# Substitutions in a minibinder against cysteine dioxygenase

The target, cysteine dioxygenase from Taphrinales: MSIDRSVKQNPFQQLVADIHSCLGADAGIDTSDAHLQQLQQIMHDYTSCESDWIKYALEEPTRSYTRNLVSNVNGKANLLVLVWNPRRQSPAHCHSSAHCLMKVLKGTLNETLYAWPRGAKPMEPGKPQEATQELDEHENDEDEDGEGLQVTRITDYDKDQVAYINDALGVHRISNQTDEIAVSLHLYTPPWASKYGCQIFDERTGHAHRVAQCGFYSVDGIKCV

The starting minibinder, 63 residues long: QQEPPEYIAEFRRDGQKIAIYRINGELRFFRVYKDGTLEEQPDLDESDIPPALLEAIENLYAA

This is the structural model for those sequences.
């Protein structure tokens, strides 16, 4: 096969390589607006073909979704394939001050965007959680079902569409509202959620909890034990 | 050989901060005092975890 590495060069692997080049092109530089626009274009320009990424798309019926690591992009990002079981959803969650791009590879996913609840603050990159805890001393007023999370936008994303979120836009929940498996590609940069965890929110009360989001269901197509 | 305890999550319950660790494959619950001291709460189990947090934990750490 003269193209050489294959009769069928895998366009998904080319997308991965393009992300590596984009993020590694300016050593030590954070994700600028120009880099973000380039990443969005790279994600948009790939046309999903299931055979390209199926090796990463591990299903697990006992979970709402699986998180399958494709690449850590030299420590600059996490690139994941998520597989969403029918009628299942993420919690409402923040992104730990990172950028999140989501491309639908198969099916349709709903994004419900919420405003940050009163009294909750975005995490600052690299800062210890203690500063946030000082401000959140004894706010255990869970007896008051005041306002839950306030919806600010609801969007359905179909195959090949790309969504973007960061903490300035709010927090969100992703839902598979269909009877079919859905699959999405996520790029988180920097990879703060894997290093520091993130906040998740009770939709009805706005109460925040913290999870140390550091595990993957699989790495490079191999299930973690 | 035993693996070290793994911090999983935390939530508040009755004015107390409760940390969840995975120890030998099981979730264990500890009250966290202001000085960082941990006191195990053996009467707590997964049903005491706020539902939104339990869903997140199950998606990240379930076998």
């Amino acid at each position: 096969m003269s193209i050489d590495r294959s009769v069928k060069q895998n366009p998904f692997q080319q997308l991965v390589a393009d992300i590596h080049s984009c993020l590694g092109a300016d050593a030590g530089i954070d994700t600028s607006d120009a880099h973000l626009q380039q990443l969005q274009q790279i994600m948009h320009d790939y046309t999903s073909c299931e055979s390209d990424w199926i090796k990463y798309a591990l299903e697990e019926p006992t979970r709402s979704y699986t998180r399958n690591l494709v690449s850590n992009v030299n420590g600059k990002a996490n690139l994941l394939v998520l597989v969403w079981n029918p009628r299942r959803q993420s919690p409402a969650h923040c992104h730990s001050s990172a950028h999140c791009l989501m491309k639908v590879l198969k099916g349709t996913l709903n994004e419900t965007l919420y405003a940050w609840p009163r009294g909750a603050k975005p995490m600052e990159p690299g800062k210890p959680q203690e500063a946030t805890q000082e401000l959140d001393e004894h706010e255990n007023d869970e007896d008051e079902d005041g306002e839950g999370l306030q919806v600010t936008r609801i969007t359905d994303y179909d195959k090949d569409q790309v969504a973007y979120i960061n903490d300035a836009l709010g927090v969100h929940r992703i839902s598979n509202q269909t009877d079919e498996i859905a699959v999405s590609l996520h790029l988180y940069t920097p990879p703060w959620a894997s290093k520091y965890g993130c906040q998740i929110f009770d939709e009805r009360t706005g109460h925040a909890h913290r999870v140390a989001q550091c595990g993957f269901y699989s790495v490079d197509g191999i299930k973690c034990v | 050989q035993q693996e070290p305890p793994e911090y999983i999550a935390e939530f508040r319950r009755d004015g107390q901060k409760i940390a969840i660790y995975r120890i030998n494959g099981e979730l264990r619950f500890f009250r966290v005092y202001k000085d960082g001291t941990l006191e195990e709460q053996p009467d707590l189990d997964e049903s005491d975890i706020p539902p939104a947090l339990l869903e997140a934990i199950e998606n990240l750490y379930a076998a």

The binder meets the site with a strand and a helix. On its first strand, Ile8 and Glu10 form backbone hydrogen bonds with target Ala212 and Arg210, while Phe11 rests against target His209. Its helix covers target Ile200 and Val211 and reaches Arg63, Ser64 and Tyr65. All structures and binding effects described here are computed, so however plausible, they remain unmeasured predictions.

## Mutant 1: A52L, A56G and A62V

In the binder's helix, Ala52 grazes target Pro91 and Ile200 through Asp202, and Ala56 rests on Ile200. Just past the helix, Ala62 forms a backbone hydrogen bond with target Arg63.

The mutant scores far below the starting design, and no reliable binding pose emerges. Glycine may weaken the helix and uncover Ile200, or the larger side chains may crowd the interface; their effects cannot be separated.

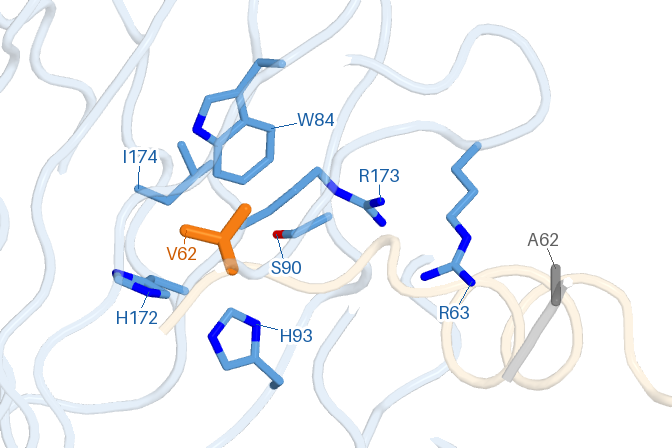
A62V laid onto the earlier pose near target Arg63, Ser90 and Arg173, with the old side chain gray, the new one orange and target residues blue. Dashes in these pictures mark polar contacts in a single prediction; a bond that most other predictions lack is treated as absent in the text.

## Mutant 2: A52S

This substitution adds a hydroxyl to Ala52, at the fringe of the target's Ile200 patch. The score is essentially unchanged, and the starting design stays. Serine keeps the light contacts and also brushes His209, so a small polar group appears to be tolerated.

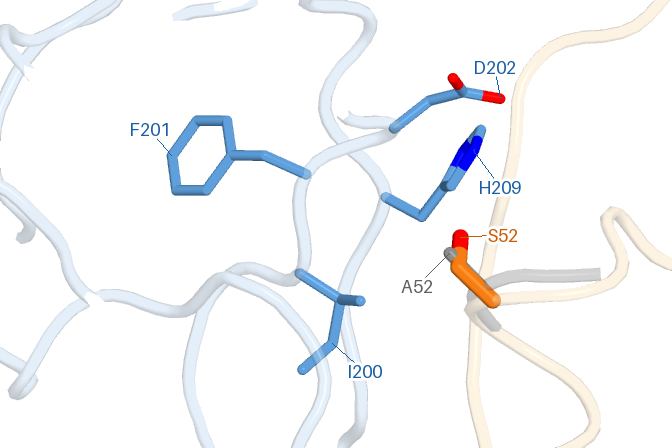
A52S beside target Ile200, Phe201, Asp202 and His209.

## Mutant 3: D14E

Asp14 lies in a binder loop and has no persistent contact with the target. The mutant scores level with the starting design and is not kept. Glutamate preserves the charge and, despite its length, finds no partner either.

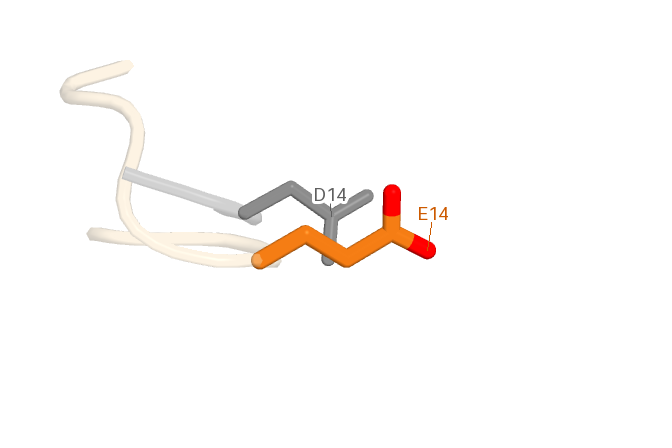
D14E, with no target residue close enough to draw.

## Mutant 4: A63L

The binder's last residue, Ala63, only skims target Arg63. Leucine here is predicted to stabilize the complex, and the mutant becomes the running best. Leu63 has no lasting target contact, so the contacts do not explain the gain.

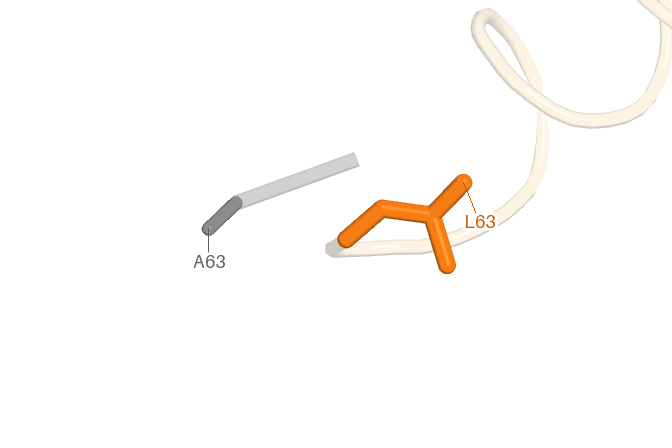
A63L, with the old binder laid onto the new pose and no target residue within drawing range.

## Mutant 5: E55H

Glu55, on the binder's helix, hydrogen-bonds to target Ser64 in the starting model but only grazes Ser64 and Gln89 in the running best. With histidine, the modelled interaction gets stronger, and E55H is carried forward.

His55 hydrogen-bonds to Ser64 and the backbone of Gln89, and lies against Ser90. Binder Asn59 also gains a hydrogen bond to the backbone of target Tyr65. The imidazole ring offers both polar atoms and a flat face, which probably lets it bridge the two target loops better than flexible glutamate.

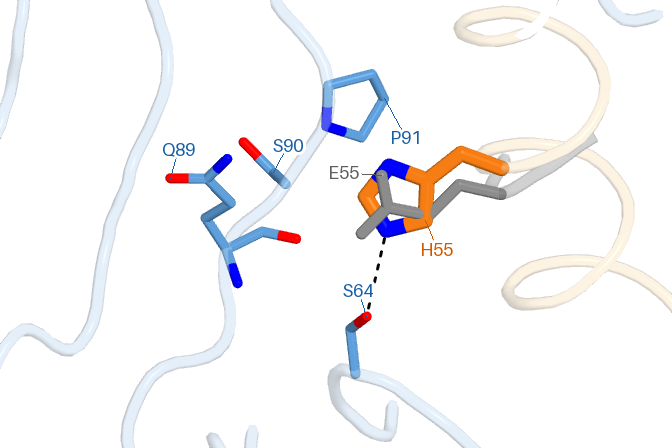
E55H among target Ser64, Gln89, Ser90 and Pro91.

## Mutant 6: A9M, G15N and L53N

Binder Ala9, on the first strand, contacts target Val211, and Leu53, on the helix, leans on His209. Gly15 lies in a loop without a regular target partner.

The mutant is far inferior by the score and yields no trustworthy pose. Asparagine may be too polar to replace Leu53, methionine too large for position 9, or glycine needed for the turn. None of these explanations is tested alone.

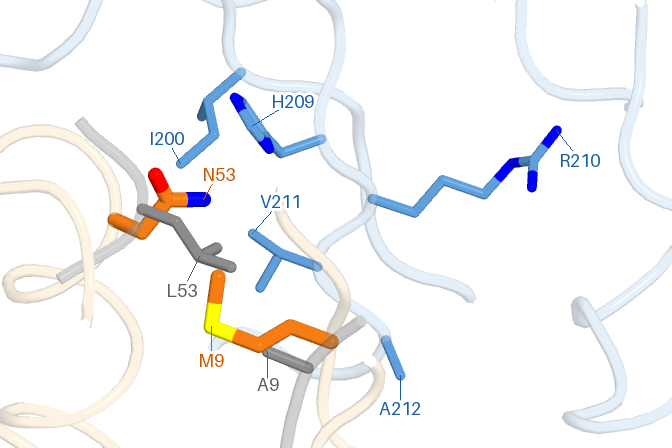
L53N and A9M near target Ile200 and His209 through Ala212.

## Mutant 7: A52E, L60E and Y61F

All three positions are in the binder's helix. Ala52 borders target Ile200, and Leu60 nestles against Arg67, Val211 and Cys214. Tyr61 hydrogen-bonds to the backbone of target Ala212 and Gln213 and, through its own backbone, to Arg63.

Together the substitutions are predicted to destabilize the complex greatly, and the binder shifts position. Glu52 forms a salt bridge with target Arg173, Glu60 forms one with Arg63, and Phe61 settles against His93 and Cys198. Binder Leu53 gains contact with Ile200, while Asn59 loses its bond to target Arg63. The salt bridges probably cannot make up for losing leucine's nonpolar contacts and tyrosine's hydrogen bonds.

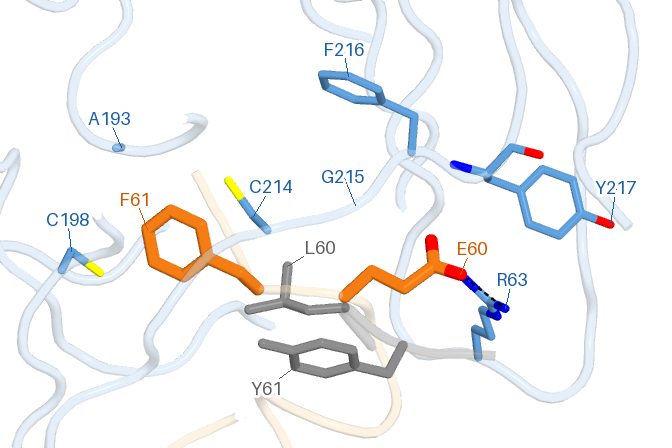
L60E and Y61F with target residues including Arg63, Cys198 and Cys214.

## Mutant 8: D14K

In the running best, binder Asp14 lies near the like charge of target Glu142. Reversing the charge leaves the score about the same, and the mutant is set aside. Lys14 brushes target Asp141, Glu142 and Asp143 without forming a salt bridge, and binder Tyr61 loses its backbone bond to target Arg63. Any electrostatic benefit may be small or offset by that loss.

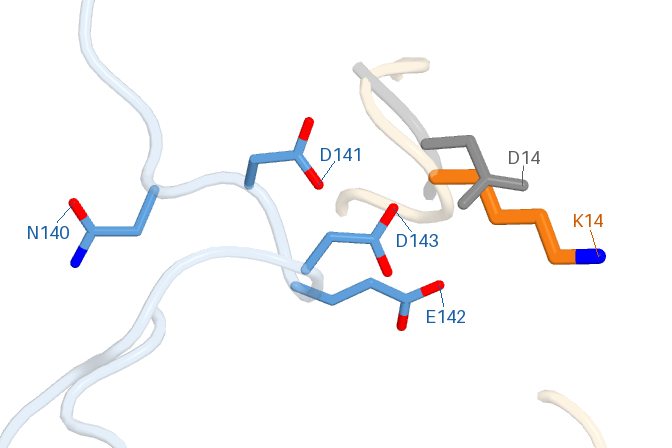
D14K beside target Asn140, Asp141, Glu142 and Asp143.

## Mutant 9: Y7L, D14K and L63R

Binder Tyr7 rests on target Ala212, Asp14 is near Glu142, and Leu63 has no stable partner. This mutant is superior by the score, and all three substitutions enter the running best.

Leu7 keeps the Ala212 contact, Lys14 makes no persistent contact, and the binder's new Arg63 just reaches the target's Arg63. These contacts offer no clear explanation. Since D14K alone makes little difference, the gain may come from the other two substitutions or from the combination.

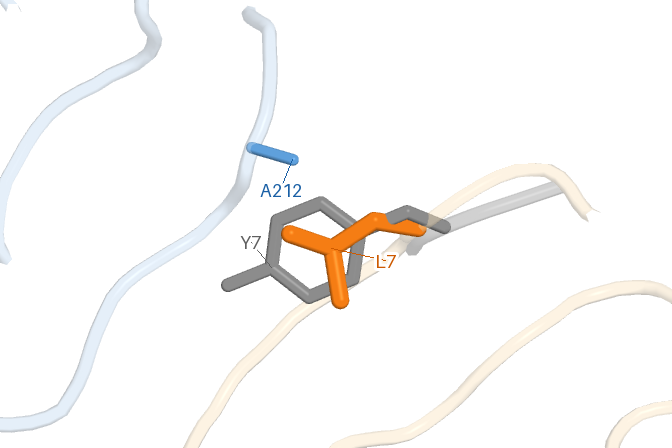
Y7L against target Ala212.

## Mutant 10: I8M

Binder Ile8 pairs with target Ala212, backbone to backbone. The methionine mutant scores on a par with the running best and is not adopted. The hydrogen bond survives, as expected for one that does not involve the side chain.

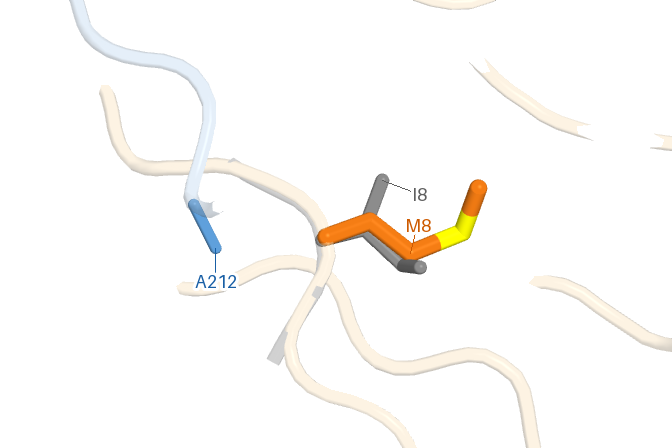
I8M next to target Ala212.

## Mutant 11: R12S, N59F and A62W

On the binder's strand, Arg12 lightly contacts target His138, Asn140 and Asp141. Asn59 lies against target Ser64 and Tyr65, hydrogen-bonding to their backbones and to Arg63, which Ala62 also grazes.

The modelled interaction gets much weaker. Phe59 retains only contact with Ser64, and binder His55 loses its hold on Gln89 and Ser90. Trp62 gains contact and a backbone hydrogen bond with target Arg63, while Ser12 only brushes Asp141. Disruption of the polar network around position 59 is a likely cause, though all three substitutions may contribute.

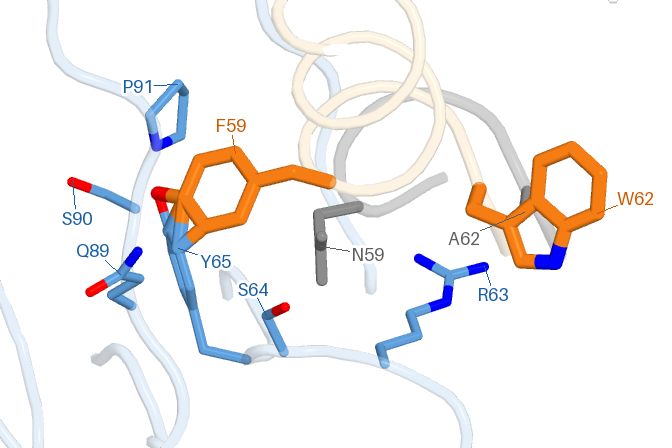
N59F and A62W near target Arg63 through Tyr65 and Gln89 through Pro91.

## Mutant 12: E3L, A9G and F11Y

Binder Glu3 has no regular target contact, Ala9 now only skims target Arg210 through Ala212, and Phe11 rests on His209. The score scarcely moves, and the running best stands. Each new residue behaves like its predecessor, with Tyr11 preserving the aromatic contact with His209.

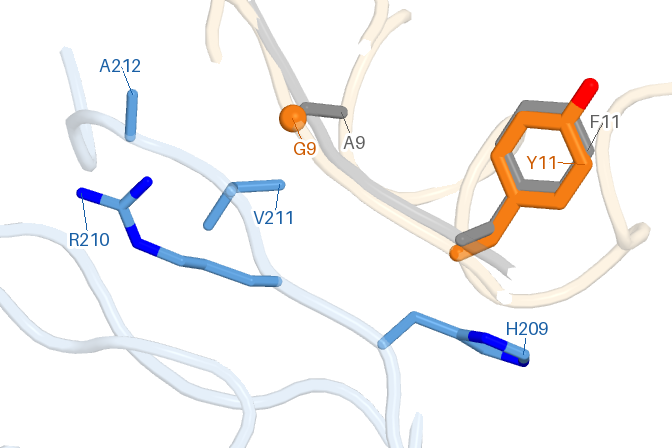
A9G and F11Y along target His209 through Ala212.

## Mutant 13: A9G

Here the only change is removal of binder Ala9's methyl group, beside target Val211. The predicted stability of the complex is about the same, and alanine stays. Gly9 makes the same light contacts, suggesting that the methyl contributes little.

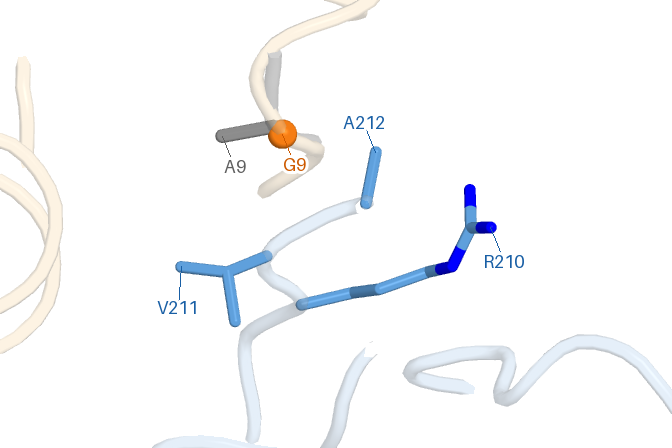
A9G beside target Arg210, Val211 and Ala212.

## Mutant 14: R12S

Binder Arg12, which grazes target His138, Asn140 and Asp141, is now replaced by itself. The mutant scores below the running best and is dropped. Ser12 has no lasting target contact. Arginine's length and positive charge probably suit this acidic stretch even without a fixed salt bridge, and its loss may account for part of mutant 11's decline.

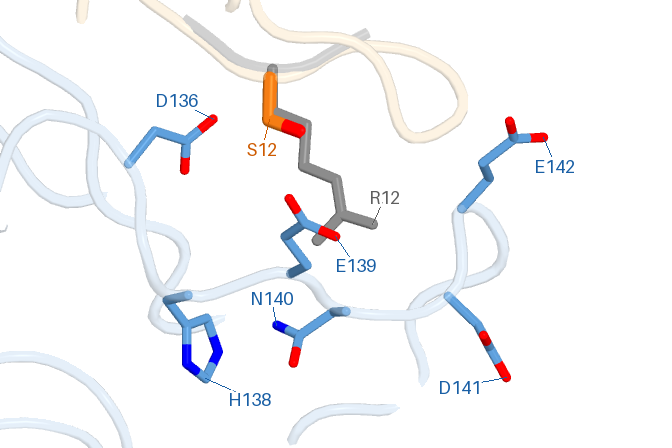
R12S facing target Asp136 and His138 through Glu142.

## Mutant 15: Q16Y

Gln16, on the binder's second strand, makes no sustained contact with the target. The tyrosine mutant scores much like the running best and is not retained. Its ring also finds no partner, consistent with a position outside the interface.

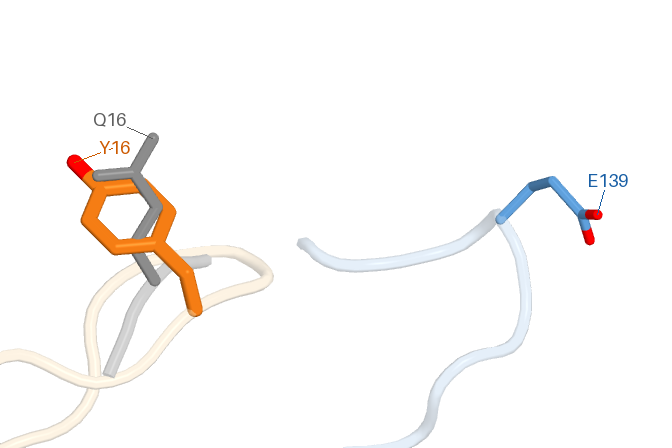
Q16Y with target Glu139.

## The final design

The best design overall is mutant 9, which carries Y7L, D14K, E55H and A63R, the last by way of leucine. It scores far above the starting design, and its interface is predicted with confidence.

Its sequence: QQEPPELIAEFRRKGQKIAIYRINGELRFFRVYKDGTLEEQPDLDESDIPPALLHAIENLYAR

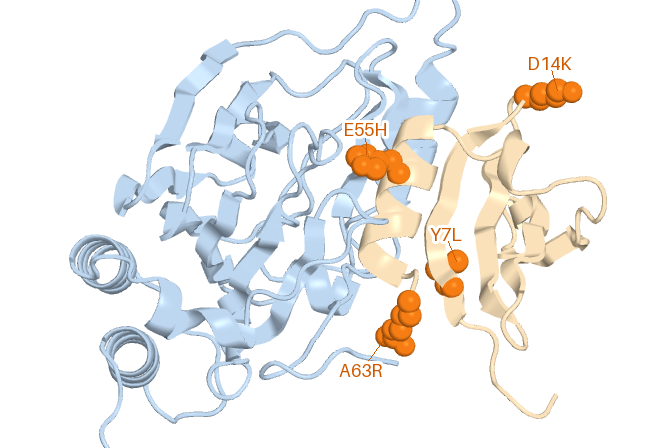
The final complex, with the target pale blue, the binder pale orange and side chains that differ from the start as orange spheres.

## What this target wants from a binder

The predictions favor a strand that pairs through binder positions 8 and 10 with the backbone of target Ala212 and Arg210. Position 7 can cover Ala212 with leucine, position 9 accepts alanine or glycine, and position 11 accepts phenylalanine or tyrosine against His209. Arginine is preferred to serine at position 12, facing the target's acidic stretch.

On the helix, the favored designs keep nonpolar Leu53, Ala56 and Leu60 against target His209, Ile200 and Val211, respectively, with a small residue at position 52. Their hydrogen bonds come from His55 to Ser64 and Gln89, from Asn59 to Arg63 through Tyr65, and from Tyr61 to Ala212 and Gln213. Of these helix positions, only 55 shows a gain from a single substitution.

The predictions argue against putting polar or charged groups in place of the two leucines, glycine at position 56, or phenylalanine at 59 or 61, although each was tested only alongside other substitutions. New salt bridges appear to be a poor trade for the existing fit.